# Side-chain preferences of a nanobody against a bacterial anti-sigma factor antagonist

An aspartate stands on a helix of this bacterial anti-sigma factor antagonist, at the point where two loops of a nanobody (VHH) meet the target. Around it, small and polar helical residues lie alongside a hydrophobic patch.

Target sequence: MNTPIDIKKKSVGSVEIFEFHGELDETNADKTFTAVYNTIGDFTGKKIIFNLSGLKYLNSKSIGYIADIFSNIEDGNGTMYITNMTEEVKDTLELVGITSIISIADTEEEALTAIGA

Starting nanobody sequence: EVQLVESGGGLVQPGGSLRLSCAASGFTFGVLDVIHWVRRAPGKGEELVARINPDPGITYYADSVKGRFTISADISKNTAYLQMNSLRVEDTAVYYCARSPIGRGGYSNELANAHWGQGTLVTVSS

Predicted complex (target, then binder):
Amino acid sequence: MNTPIDIKKKSVGSVEIFEFHGELDETNADKTFTAVYNTIGDFTGKKIIFNLSGLKYLNSKSIGYIADIFSNIEDGNGTMYITNMTEEVKDTLELVGITSIISIADTEEEALTAIGA
Amino acid sequence: EVQLVESGGGLVQPGGSLRLSCAASGFTFGVLDVIHWVRRAPGKGEELVARINPDPGITYYADSVKGRFTISADISKNTAYLQMNSLRVEDTAVYYCARSPIGRGGYSNELANAHWGQGTLVTVSS
Repeated sequence: MNTPIDIKKKSVGSVEIFEFHGELDETNADKTFTAVYNTIGDFTGKKIIFNLSGLKYLNSKSIGYIADIFSNIEDGNGTMYITNMTEEVKDTLELVGITSIISIADTEEEALTAIGA
Repeated sequence: EVQLVESGGGLVQPGGSLRLSCAASGFTFGVLDVIHWVRRAPGKGEELVARINPDPGITYYADSVKGRFTISADISKNTAYLQMNSLRVEDTAVYYCARSPIGRGGYSNELANAHWGQGTLVTVSS
């Protein structure tokens, strides 16, 4: 049985926004991030927001995928934000150290303002 | 103290295989760690051969080795590996293992601040 996860994608200007809904675990992480990589395509100059308002949990594998995406965006001179973390997800990402290297905003709107969209 | 020890190099004929190991100590592989294999051939600069994010196992290969080399990691043994198949004379080099944490500036910036092993020599010759 695969844990439910849904990704809603939208754009605001040049900023691509991925909204995560559900939980990320071993049953769905590989497939979910394959779809994210395919949607992003070329990382050059990309402006990406991961809106985690609907994300209740993520495993270490999913964190590794996020870190890889971030590194590719940085190599392409793009910008990435994580927004709207729930308390549990925030604690997990702070513990691992993601929040000290990837830009964070409380809301999607704050991230859009910081990016200049 | 972070240390990386490469092993498994040697002399092999063209078409042969070798398996290199990179044993890490002083840290445990985490989700923000990247392990690289880099080689330096005589008279040439350094070439990134392969890299792996051990969790979740994301890999990258230089075009010159795709389909022939496989990078892997065993987190429980804190060790990364490079399986080298179908070796060619031009694969002759000193192979280095390097470790960096993911940070701002991307993968290329990560190597600038990496911890490096001392290298293991691979010679491919008839």

Numbering runs sequentially along each chain and follows no antibody scheme. All structures and binding outcomes described here are computed, and none has been measured.

The aspartate is target D68. In the starting design, the binder's CDR2 covers the helix from S60 to D68, while CDR3 continues from A67 to D75 and also reaches I101. CDR1 rests against target S60 and the patch formed by V96, G97 and I98. Each step modifies the best design so far and is compared with it.

## 1. I to V at position 58

Changing I to V at position 58, in CDR2, is predicted to boost binding. Valine rests against target Y65 and D68 just as isoleucine does, so the contacts do not explain the advantage of the shorter side chain. V58 is carried forward.

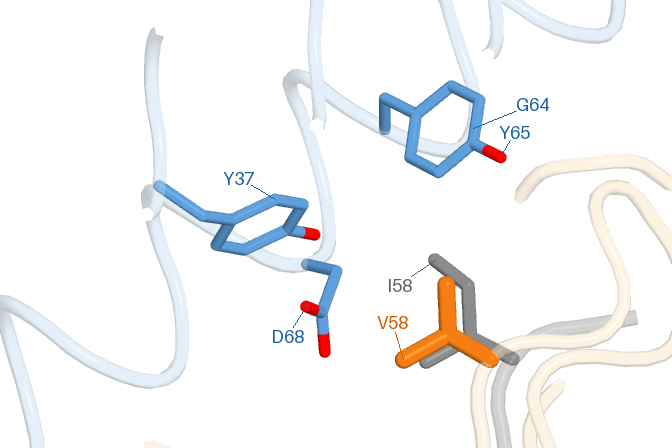
I to V at position 58, with the old side chain in gray, the new one in orange, and target Y37, G64, Y65 and D68 in blue. These views use one predicted model apiece and draw its polar contacts as dashes; the text counts only contacts that most of the models share.

## 2. G to F at position 106

With G to F at position 106, in CDR3, the modelled interface deteriorates sharply. Glycine grazes target S71, E74 and D75, whereas phenylalanine finds no stable partner. Despite new packing elsewhere, binder R104, G105 and Y107 lose their hydrogen bonds to target I101, E74 and D68, respectively, suggesting that the ring disturbs the surrounding loop. G106 stays.

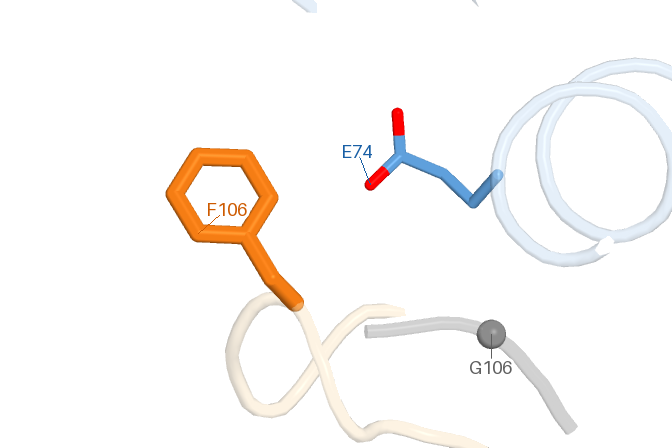
G to F at position 106 near target E74, with the old binder overlaid on the new pose.

## 3. G to R at position 103 and G to L at position 106

This step pairs G to R at position 103 with G to L at position 106, and predicted binding is greatly reduced. Within CDR3, R103 only brushes target F70, and L106 makes no lasting contact. Binder Y60 gains a hydrogen bond to target D68, but Y107 loses its own, and binder D55 no longer bonds to target S60. Neither edit is kept.

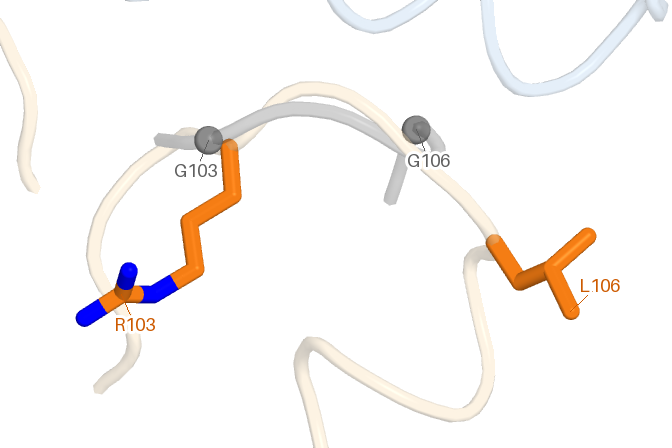
G to R at position 103 and G to L at position 106, with the old binder overlaid on the new pose.

## 4. G to K at position 106 and E to Y at position 110

Together, G to K at position 106 and E to Y at position 110 are predicted to diminish binding. The lysine hydrogen-bonds to the backbone of target D75, but the tyrosine gives up the glutamate's bond to target S71. Binder N53 replaces Y107 at target D68, and binder S108 loses its backbone bond to D75. The new bonds apparently fail to compensate, and both edits are dropped.

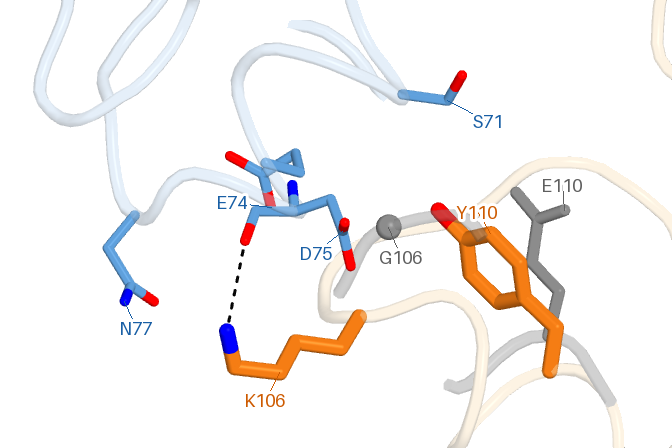
G to K at position 106 and E to Y at position 110, with target S71, E74, D75 and N77.

## 5. N to S at position 53 and G to D at position 106

Predicted binding is much reduced by N to S at position 53, in CDR2, combined with G to D at position 106. Both original residues touch the target lightly, and the variant cannot be placed reliably enough to read new contacts. Repulsion between the added aspartate and target E74 and D75 is plausible but unproven. The pair is discarded.

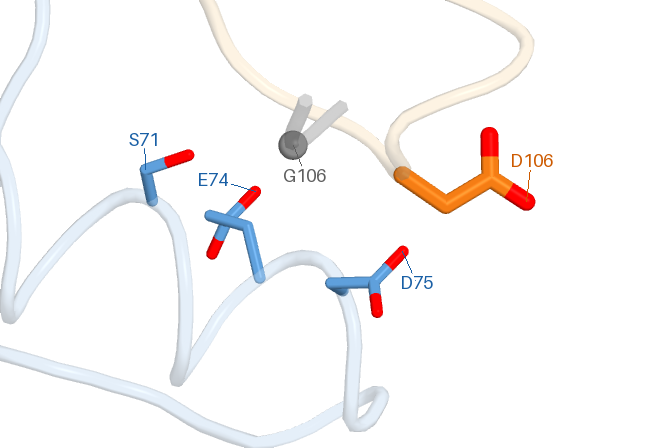
G to D at position 106, with target S71, E74 and D75.

## 6. N to H at position 53

On its own, N to H at position 53 is predicted to diminish binding severely. Asparagine skims target G64 and D68, while histidine presses against A67 and D68. No lost contact accounts for the result, although the larger ring may fit poorly so near the helix. N53 is retained.

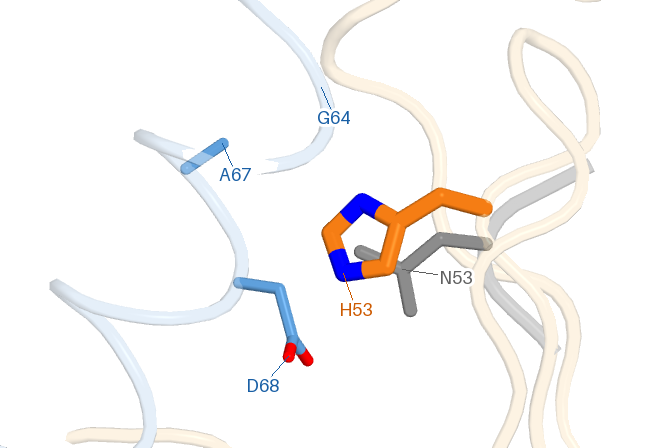
N to H at position 53 beside target G64, A67 and D68.

## 7. V to I at position 58 and S to Y at position 108

The modelled interface deteriorates with V to I at position 58 and S to Y at position 108. Isoleucine still meets target Y65 and D68, but reverses the favorable edit of step 1. In CDR3, Y108 keeps the backbone hydrogen bond to target D75 and loses the one made by serine's short side chain. Either edit may contribute, and neither is adopted.

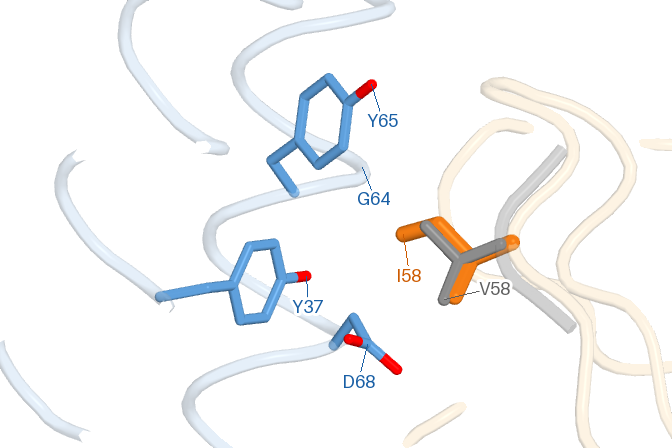
V to I at position 58 among target Y37, G64, Y65 and D68.

## 8. N to H at position 53 and E to Q at position 110

When N to H at position 53 accompanies E to Q at position 110, predicted binding is reduced. Histidine now lies against target G64, and glutamine does not maintain the glutamate's hydrogen bond to target S71. The decline is milder than with histidine alone, for reasons the contacts leave unclear. The best design so far is unchanged.

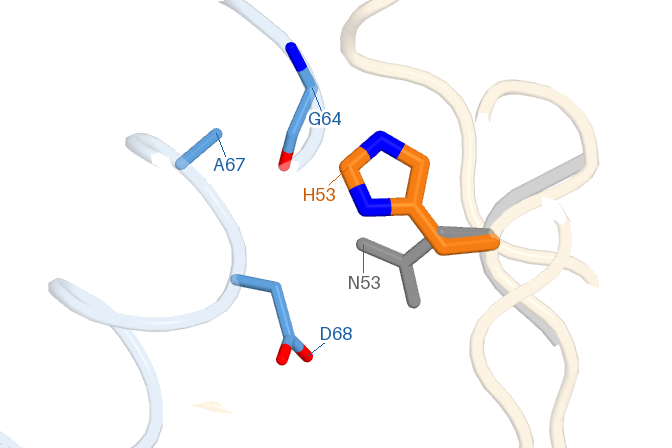
N to H at position 53, with target G64, A67 and D68.

## 9. P to Y at position 56 and V to L at position 58

Two CDR2 edits, P to Y at position 56 and V to L at position 58, are predicted to diminish binding greatly. Proline covers target K61, G64 and Y65, whereas tyrosine shifts to S60, I63 and G64, and leucine leaves D68 for G64. Binder V31 and D55 both lose their hold on target S60. The bulkier pair seems to displace its neighbors and is set aside.

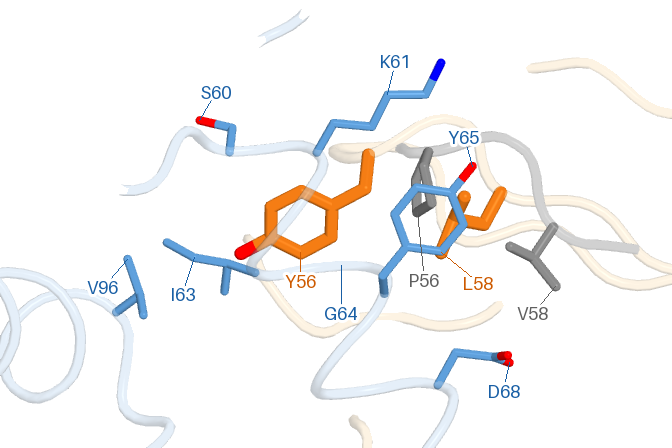
P to Y at position 56 and V to L at position 58, with target S60, K61, I63, G64, Y65 and D68.

## 10. D to E at position 55

With D to E at position 55, in CDR2, predicted binding is improved. Glutamate preserves the hydrogen bond to target S60, adds one to the backbone of K61, and packs against both residues. Since the charge is the same, the benefit probably comes from its longer reach. E55 joins V58 in the best design so far.

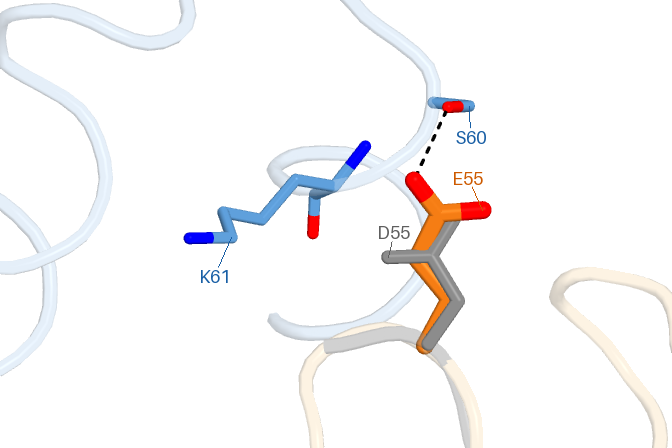
D to E at position 55 beside target S60 and K61.

## 11. G to H at position 106

After G to H at position 106, the modelled interface deteriorates markedly. Histidine makes only glancing contact with target E74, while binder Y107 comes away from target D68 and S71. Binder N53 picks up D68 and binder R51 forms a salt bridge with target D75, but these seem poor substitutes for a seated tyrosine. The edit is rejected.

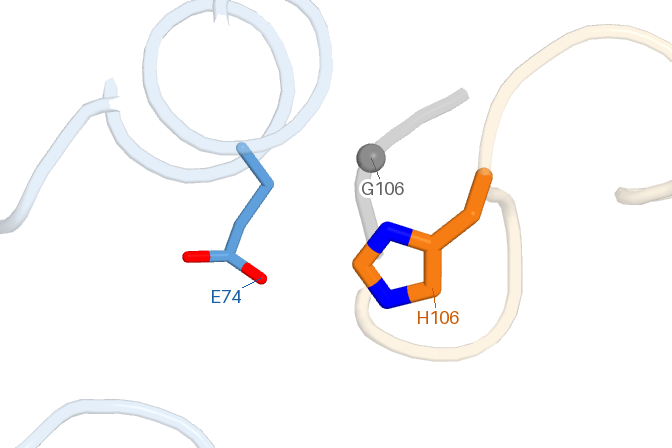
G to H at position 106 near target E74, with the old binder superimposed on the new pose.

## 12. G to I at position 105 and Y to F at position 107

Combining G to I at position 105 with Y to F at position 107 is predicted to diminish binding. Isoleucine loses the glycine's backbone hydrogen bond to target E74. Phenylalanine lies against target D68, S71, N72 and D75, but has no hydroxyl to offer D68, which bonds to binder N53 instead. The two losses cannot be weighed separately, and neither edit is kept.

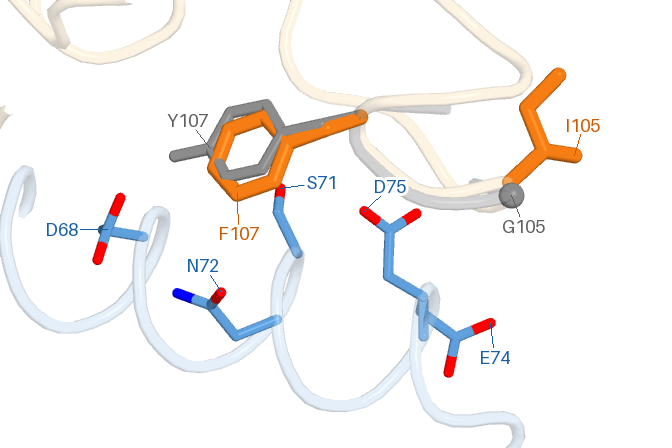
G to I at position 105 and Y to F at position 107, with target D68, S71, N72, E74 and D75.

## 13. G to I at position 106

Predicted binding is strongly reduced by G to I at position 106. Isoleucine forms no steady contact in place of glycine's light ones, and binder Y107 stops packing against target D68. As with phenylalanine and histidine, the loop may need a backbone shape or close approach that glycine best allows. G106 remains.

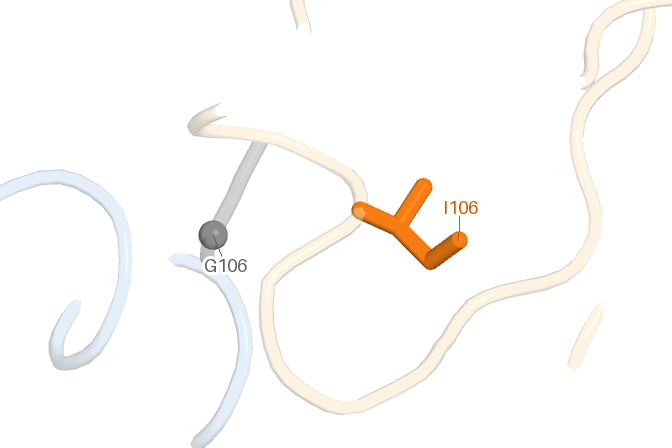
G to I at position 106, with the old binder superimposed on the new pose.

## 14. E to D at position 55 and I to Q at position 102

This step makes E to D at position 55 and I to Q at position 102, and the modelled interface deteriorates. Aspartate surrenders the contacts gained in step 10. In CDR3, glutamine hydrogen-bonds to target S71 and the backbone of A67, but lacks isoleucine's hydrophobic contact with target I101. The reversal at position 55 could explain the result alone, and both edits are dropped.

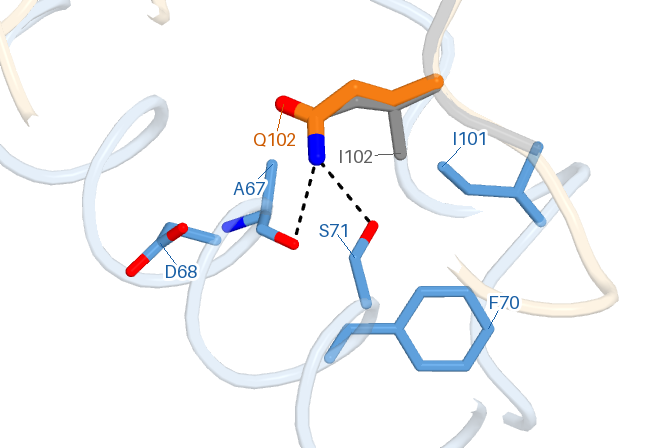
I to Q at position 102 among target A67, D68, F70, S71 and I101.

## 15. Y to F at position 107 and S to T at position 108

Y to F at position 107, together with S to T at position 108, is predicted to diminish binding. Phenylalanine holds on to target D75 but leaves D68 and S71, while threonine loses serine's hydrogen bonds to D75. Binder R51 engages D68 and S71 instead, apparently without making up the difference. Y107 and S108 are retained.

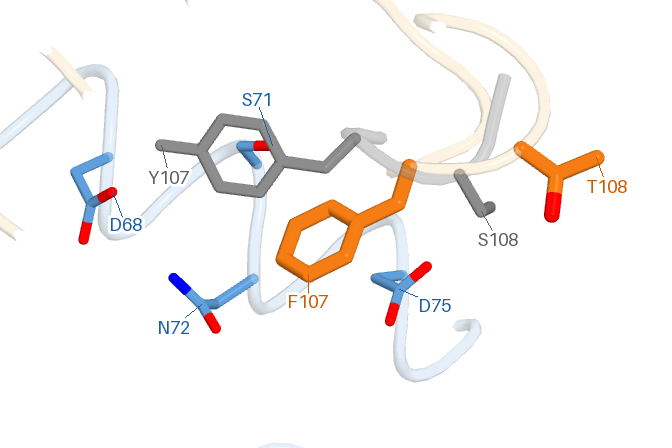
Y to F at position 107 and S to T at position 108, with target D68, S71, N72 and D75.

## 16. I to R at position 102 and G to Q at position 106

With I to R at position 102 and G to Q at position 106, predicted binding is greatly reduced. Arginine trades contact with target I101 for hydrogen bonds to S71 and the A67 backbone. Glutamine leans on target E74, and the backbone bond of binder G105 moves from E74 to S71. The result fits the other replacements of G106, though arginine may share the blame. Neither edit is carried forward.

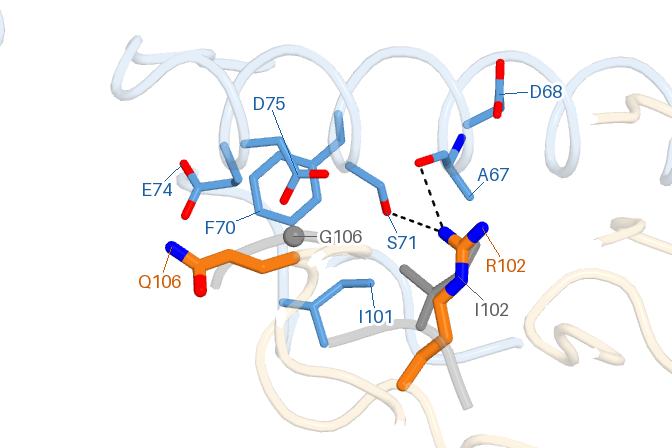
I to R at position 102 and G to Q at position 106, with target A67, S71, E74 and I101.

## 17. E to I at position 55 and E to N at position 110

The modelled interface improves with E to I at position 55 and E to N at position 110. Isoleucine keeps only the packing against target S60. Binder E110 by now merely grazes target S71, and asparagine has no stable contact. Elsewhere, binder V31 meets target I63, binder L32 meets target I101, and binder R104 hydrogen-bonds to target S103. These gains may outweigh the bonds lost at position 55, but neither edit can be credited alone. Both are kept.

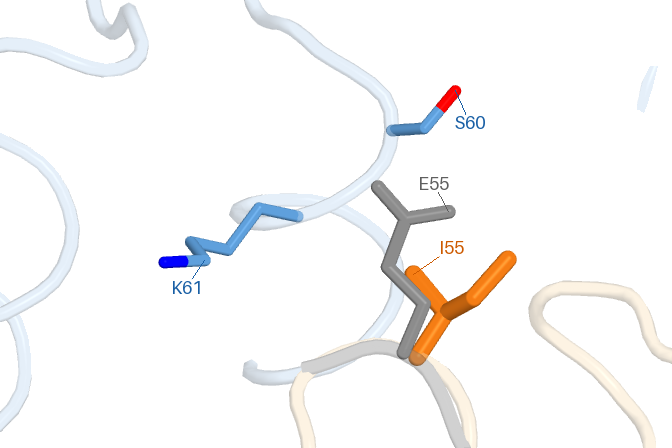
E to I at position 55 beside target S60 and K61.

## The resulting design

The best design overall carries I55, V58 and N110. Its predicted binding is greatly improved over the start, and its interface is modelled with confidence.

Final sequence: EVQLVESGGGLVQPGGSLRLSCAASGFTFGVLDVIHWVRRAPGKGEELVARINPIPGVTYYADSVKGRFTISADISKNTAYLQMNSLRVEDTAVYYCARSPIGRGGYSNNLANAHWGQGTLVTVSS

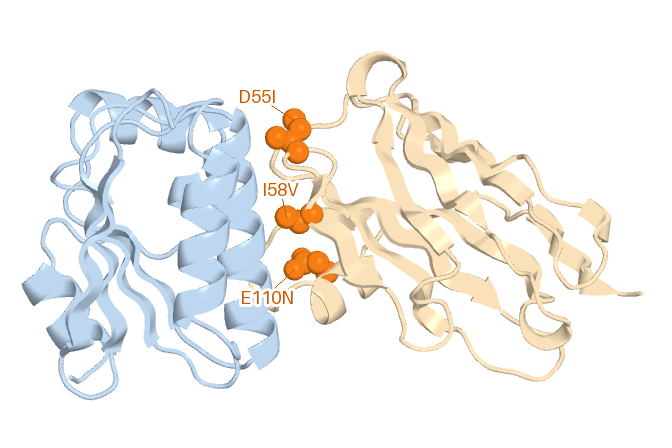
The whole final complex, with the target in pale blue, the binder in pale orange, and side chains that differ from the start as orange spheres.

## What this target wants from a binder

In CDR3, the predictions favor a compact loop that offers hydrogen bonds to the acidic face of the helix. Binder Y107 uses its ring and hydroxyl at target D68, S108 bonds to target D75, and the backbone of G105 bonds to target E74. Glycine at position 106 is the clearest preference despite its faint contacts: every variant replacing it has reduced predicted binding. Support for G105, Y107 and S108 is less direct, since each is edited only alongside another position.

In CDR2, the predictions favor modest side chains against the helix: asparagine over histidine at position 53, valine over isoleucine at 58, and proline at 56. Position 55, beside target S60, prefers glutamate to aspartate and also accepts isoleucine when paired with N110, so packing there may matter more than charge. Hydrophobic V31, L32 and I102 of the binder complete the surface against target I63, I98, I101 and A67, while binder R104 bonds to target I101 and S103.

The models disfavor a side chain at position 106, added bulk at 56 and 58 together, and edits that strip hydrogen bonds from positions 105 to 108. A new contact is best judged by what happens to the contacts around it.